Researcher: The target is a carrier domain-containing protein from Vallitalea guaymasensis: MTDNNIKEQIVNLINTVKGINLKEEDYDEHLFSSKIDLSPRDLVYVFLKIEELFKTKIPEENIINEDFITINKITEIVSSVR

The starting antibody Fv is: VH: EVQLVESGGGLIQPGGSLRLSCAASGLTFIVFVSSWVRQAPGKGLEWVSVILFFFLTEYADSVKGRFTISRDNSKNTLYLQMNSLRAEDTAVYYCARFNMFLYSWGQGTLVTVSS VL: DIQMTQSPSSLSASVGDRVTITCQASQDIRDELNWYQQKPGKAPKLLIYDADQLQTGVPSRFSGSGSGTDFTFTISSLQPEDIATYYCQQWYGSPWTFGQGTRLEIK

Where does it sit?

Modeller: Heavy-chain (HC) loops cover a hydrophobic patch around target Val44, Phe47, Leu48 and Ile63, while light-chain (LC) acids meet target Arg41. Numbering runs sequentially along each chain, and residues without HC or LC are the target's. Every structure and outcome here is computed, not measured.

Researcher: Is HC L52V with LC D31E worth pursuing?

Modeller: Not for binding, which is predicted to be unchanged. HC Val52 keeps Pro40 but loses Phe32, and LC Glu31 drops the salt bridge to Arg41. The starting design stays.

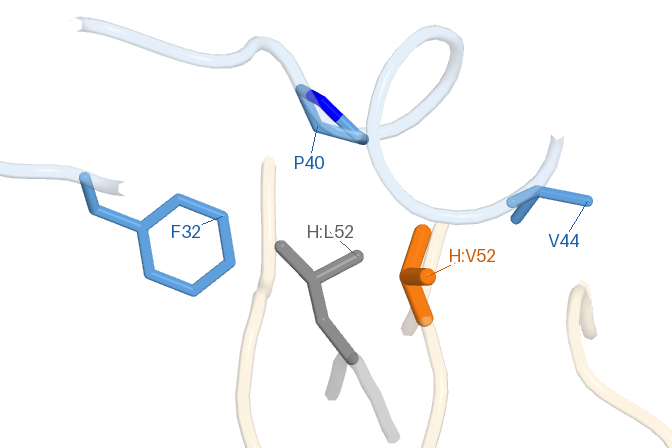
HC L52V (old side chain gray, new orange) beside target Phe32, Pro40 and Val44 (blue). These views use one predicted model apiece and draw its polar contacts as dashes; only those that persist from model to model count as bonds in the text.

Researcher: Rate HC I30R, F54A, F55Y and I56's precursor change, L56I, together for affinity.

Modeller: Positive, by prediction, making this the current lead. HC Arg30 turns a marginal contact into a salt bridge with Glu51 and a hydrogen bond to Ile58's backbone. HC Tyr55 adds one to Phe68's backbone, HC Ala54 retains only Ile64, and HC Ile56 stays against Phe32. The new polar bonds may help, but no mutation is isolated.

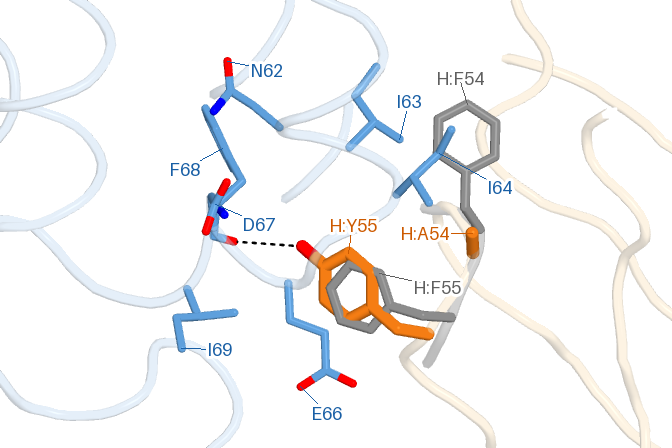
HC F55Y and F54A beside target Ile63, Ile64, Glu66 and Phe68.

Researcher: What do HC F32L and L52V do to affinity?

Modeller: They raise predicted affinity, and both carry forward. HC Leu32 keeps the phenylalanine's contacts with Val44, Phe47 and Leu48, while HC Val52 only grazes the target. Smaller side chains may let the loops settle differently: HC Arg71 now reaches Glu60, and HC Phe101 reaches Leu48.

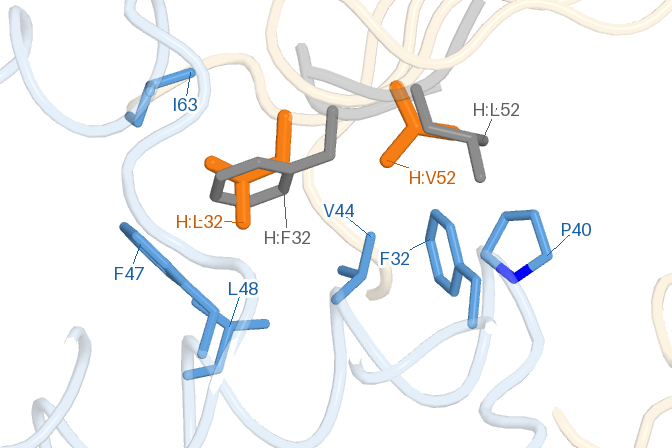
HC F32L and L52V beside target Pro40, Val44, Phe47 and Leu48.

Researcher: A basic question: what does HC Y55L do?

Modeller: It sharply reduces predicted affinity. The tyrosine lies against Ile63 and Glu66, whereas leucine finds no lasting contact. Hydrophobicity alone seems insufficient here.

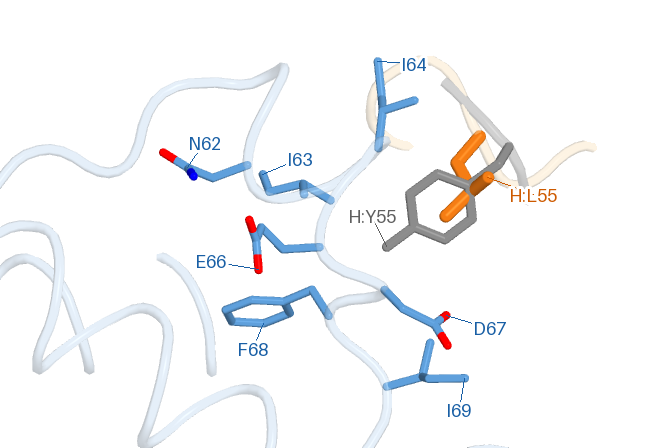
HC Y55L beside target Ile63 and Glu66.

Researcher: Is the HC A54G, N99H mutant worth pursuing?

Modeller: No, it is predicted to bind worse. Glycine removes the methyl group touching Ile64 and may loosen the loop. HC His99 loses the asparagine's faint contact with Val44 and Leu48.

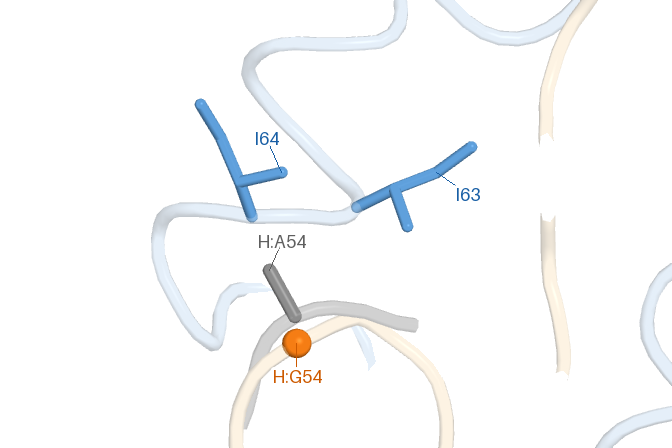
HC A54G beside target Ile63 and Ile64.

Researcher: How do HC Y55I and I56R rate?

Modeller: Negative, most likely, in the model. HC Ile55 trades Ile63 for Phe32. HC Arg56 keeps its position's packing and adds a hydrogen bond to Leu38's backbone, which apparently cannot offset losing the ring.

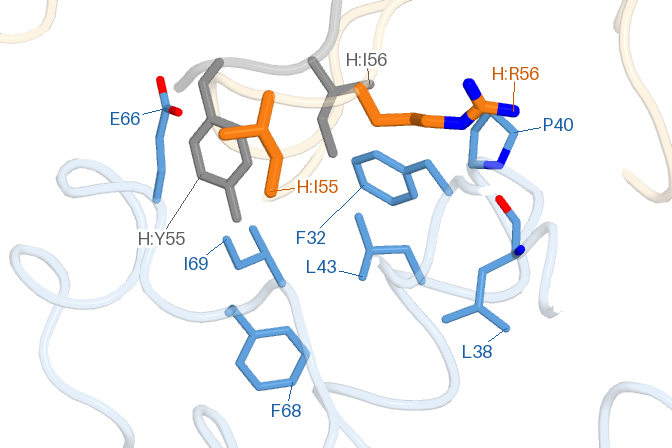
HC Y55I and I56R beside target Phe32, Leu38 and Glu66.

Researcher: What do HC F53L and Y55H do?

Modeller: Nothing meaningful; predicted affinity holds steady, so the current lead stays. HC Leu53 loses Ile63 but keeps Leu43, Phe47 and Phe68. HC His55 retains Glu66 and hydrogen-bonds to Ile64's backbone, so a polar ring may substitute for tyrosine here.

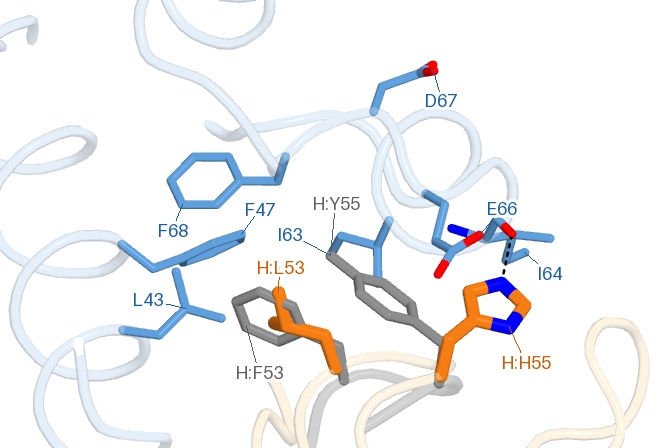
HC F53L and Y55H beside target Phe47, Ile64, Glu66 and Phe68.

Researcher: Put simply, what does HC F53L with LC R30K do?

Modeller: It leaves predicted affinity alone, and neither is kept. HC Leu53 still occupies the hydrophobic patch, though without Phe68. LC Lys30 gives up both a salt bridge to Asp42 and an unfavorable approach to Arg41, which may cancel.

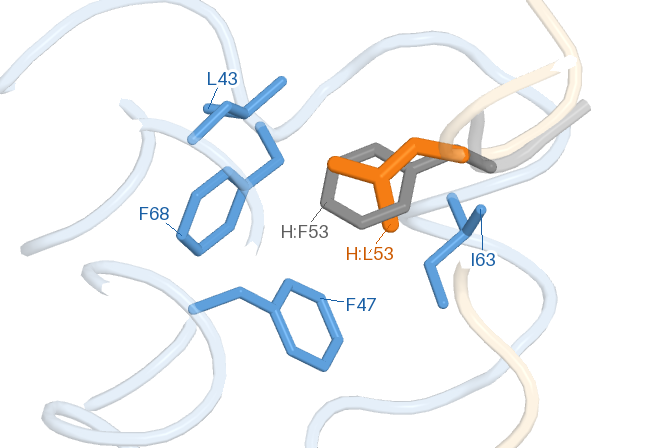
HC F53L beside target Leu43, Phe47, Ile63 and Phe68.

Researcher: Are HC F53L, A54G and M100N with LC G93S worth pursuing?

Modeller: No, predicted binding is far worse. HC Leu53 loses Ile63, HC Gly54 loses Ile64, and polar HC Asn100 only brushes Leu48, where methionine covers Tyr45 and Leu48. LC position 93 stays out of contact. Since HC F53L is tolerated in other mutants, I suspect the glycine and asparagine.

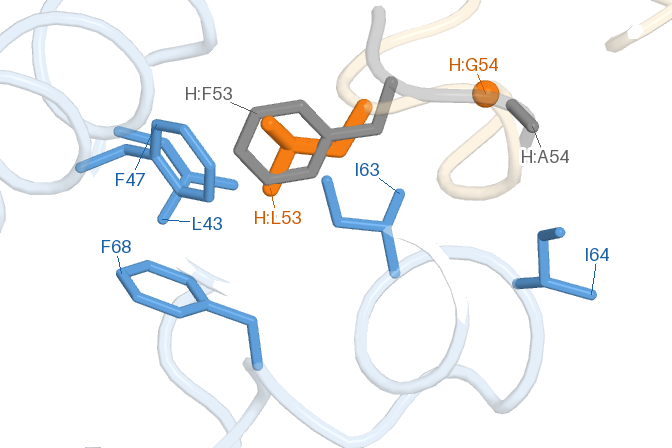
HC F53L and A54G beside target Phe47, Ile63 and Ile64.

Researcher: Rate HC F53Y with LC Y92F.

Modeller: Strongly negative, by prediction. The pose shifts, and HC Tyr53 leaves Leu43 and Phe47 to hydrogen-bond with Phe68's backbone. A hydroxyl probably suits that nonpolar pocket poorly. LC Phe92 also loses a faint Ser39 contact.

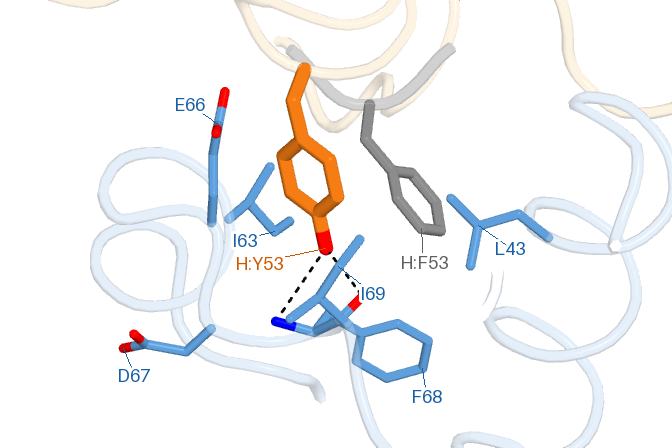
HC F53Y beside target Leu43, Ile63 and Phe68, with the old binder laid onto the new pose.

Researcher: What do HC N99Y and F101M with LC W91Y and Y92S do?

Modeller: They lower predicted affinity. Neither new HC residue holds the target, so HC position 101 gives up Leu48. LC Tyr91 and LC Ser92 only skim Arg41, which the tryptophan had covered, and LC Asp50 loses its salt bridge there. Any of these could contribute.

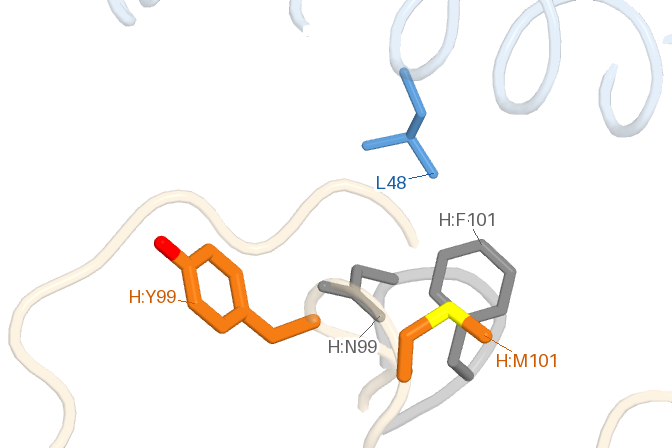
HC N99Y and F101M beside target Leu48.

Researcher: And what happens with HC F53Y and Y55R?

Modeller: Predicted affinity falls steeply, although HC Arg55 gains a salt bridge to Glu66 and a hydrogen bond to His30. Again the pose shifts and HC Tyr53 abandons Leu43 and Phe47, strengthening the suspicion about its hydroxyl.

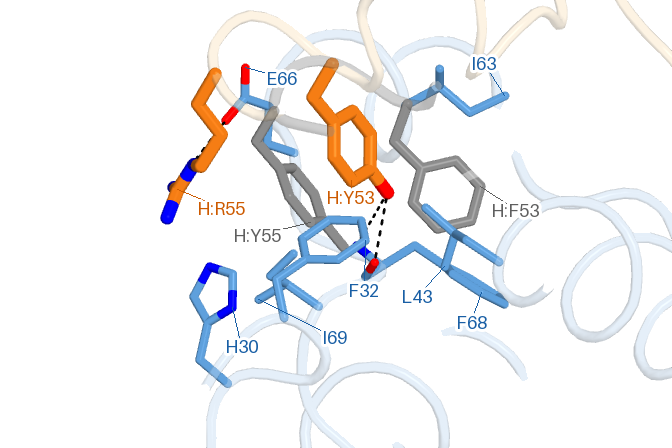
HC F53Y and Y55R beside target His30, Leu43 and Glu66, with the old binder laid onto the new pose.

Researcher: Is LC D50N worth pursuing?

Modeller: No, it is expected to bind worse. Asparagine is similar in size but neutral, and the salt bridge to Arg41 fades to a glancing contact. The charge appears to matter.

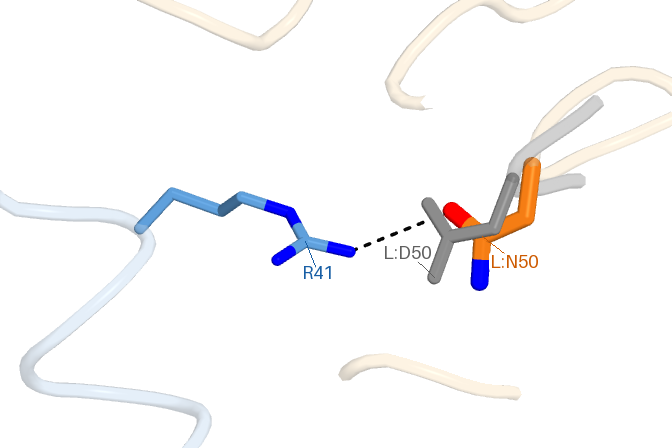
LC D50N beside target Arg41.

Researcher: Rate HC V33L for affinity.

Modeller: Positive in the model, and it becomes the current lead. Leucine packs against Val44, which valine hardly reaches, probably filling a gap. HC Val50 and HC Val52 also settle onto Pro40, and HC Tyr55 hydrogen-bonds to Asn62's backbone.

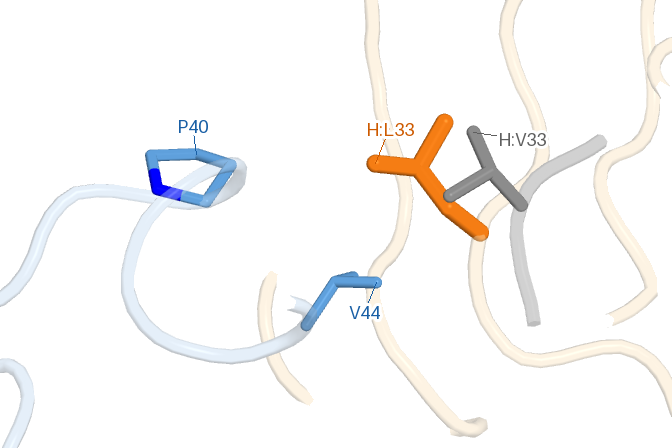
HC V33L beside target Pro40 and Val44.

Researcher: What do HC L32Y, Y55V and I56L with LC Y92T do?

Modeller: They lower predicted affinity greatly. HC Tyr32 adds a hydrogen bond to Glu51, HC Leu56 trades Leu43 for Pro40, and LC Thr92 still just grazes Ser39. The likeliest cost is HC Val55, which touches only Phe32, surrendering tyrosine's backbone bonds and packing along the Asn62 to Ile69 stretch.

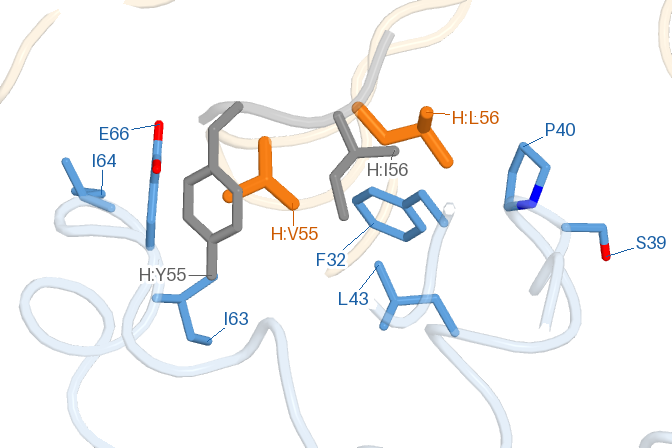
HC Y55V and I56L beside target Phe32, Pro40, Ile63 and Glu66.

Researcher: In plain terms, what does HC V52L with LC Y92T do?

Modeller: It reduces predicted affinity sharply. HC Leu52 adds Leu43 to its Pro40 contact, but HC Ala54 and HC Tyr55 lose backbone bonds to Ile63 and Asn62, perhaps through crowding. LC Thr92 shows no contact change, yet cannot be excluded as a cause.

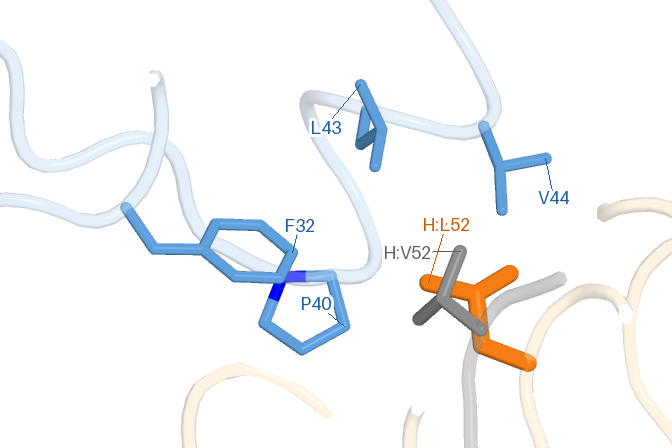
HC V52L beside target Pro40 and Leu43.

Researcher: Is the LC W91D, S94H mutant worth pursuing?

Modeller: Yes, it is predicted to bind better and becomes the current lead. LC Asp91 keeps the packing against Arg41 and adds a salt bridge. Where serine had no stable contact, LC His94 touches Phe32, Ser39 and Pro40 and hydrogen-bonds to Asp37. Either or both could be responsible.

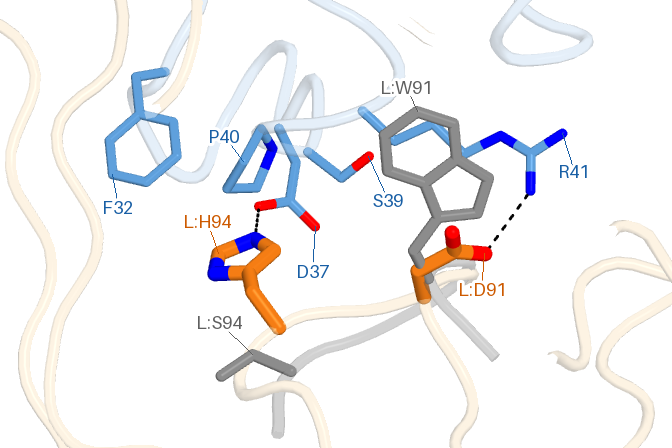
LC S94H and W91D beside target Phe32, Asp37, Pro40 and Arg41.

Researcher: How do HC Y55H and M100N rate?

Modeller: Strongly negative, by prediction. HC His55 contacts only Ile64 and Glu66, losing tyrosine's wider network, and HC Asn100 loses Val44 and Tyr45. Histidine's earlier tolerance points toward the asparagine, but the tyrosine has more contacts to lose in this lead.

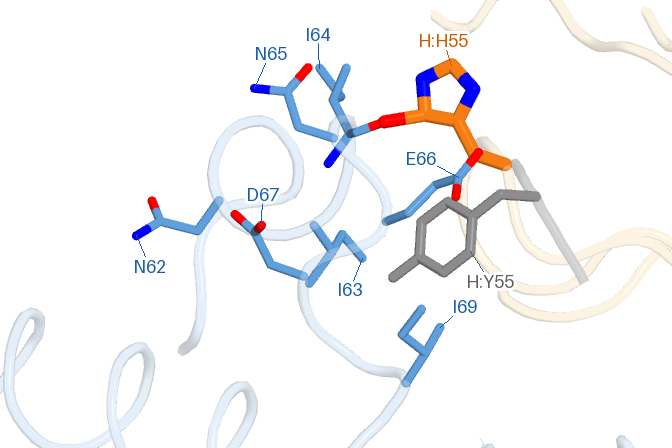
HC Y55H beside target Asn62, Ile63, Ile64 and Glu66.

Researcher: Which design is best overall?

Modeller: The one carrying HC I30R, F32L, V33L, L52V, F54A, F55Y and L56I with LC W91D and S94H. It is predicted to bind far better than the start, with a confidently modelled interface: VH: EVQLVESGGGLIQPGGSLRLSCAASGLTFRVLLSSWVRQAPGKGLEWVSVIVFAYITEYADSVKGRFTISRDNSKNTLYLQMNSLRAEDTAVYYCARFNMFLYSWGQGTLVTVSS VL: DIQMTQSPSSLSASVGDRVTITCQASQDIRDELNWYQQKPGKAPKLLIYDADQLQTGVPSRFSGSGSGTDFTFTISSLQPEDIATYYCQQDYGHPWTFGQGTRLEIK

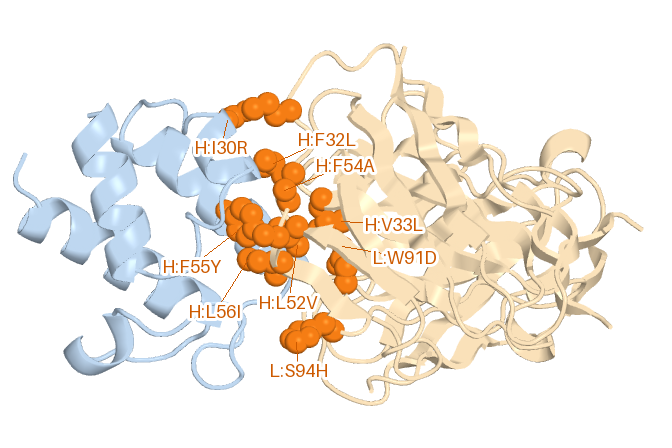
The final complex, target pale blue and binder pale orange, with side chains changed from the start as orange spheres.

Researcher: What does this target want from a binder?

Modeller: The predictions favor a hydrophobic center with polar partners around it. Leucines at HC 32 and 33, valine at HC 52, phenylalanine at HC 53 and methionine at HC 100 cover the surface from target Pro40 to Leu48, plus Ile63. Tyrosine at HC 55 combines packing with backbone hydrogen bonds along Asn62 to Ile69. At the edges, HC Arg30 pairs with Glu51, LC His94 with Asp37, and acids at LC 32, 50 and 91 with Arg41.

They disfavor aliphatic residues at HC 55 and neutralizing LC Asp50. Tyrosine at HC 53, glycine at HC 54, asparagine at HC 100, restoring leucine at HC 52 and replacing LC Tyr92 also look risky, though each appears only alongside other mutations.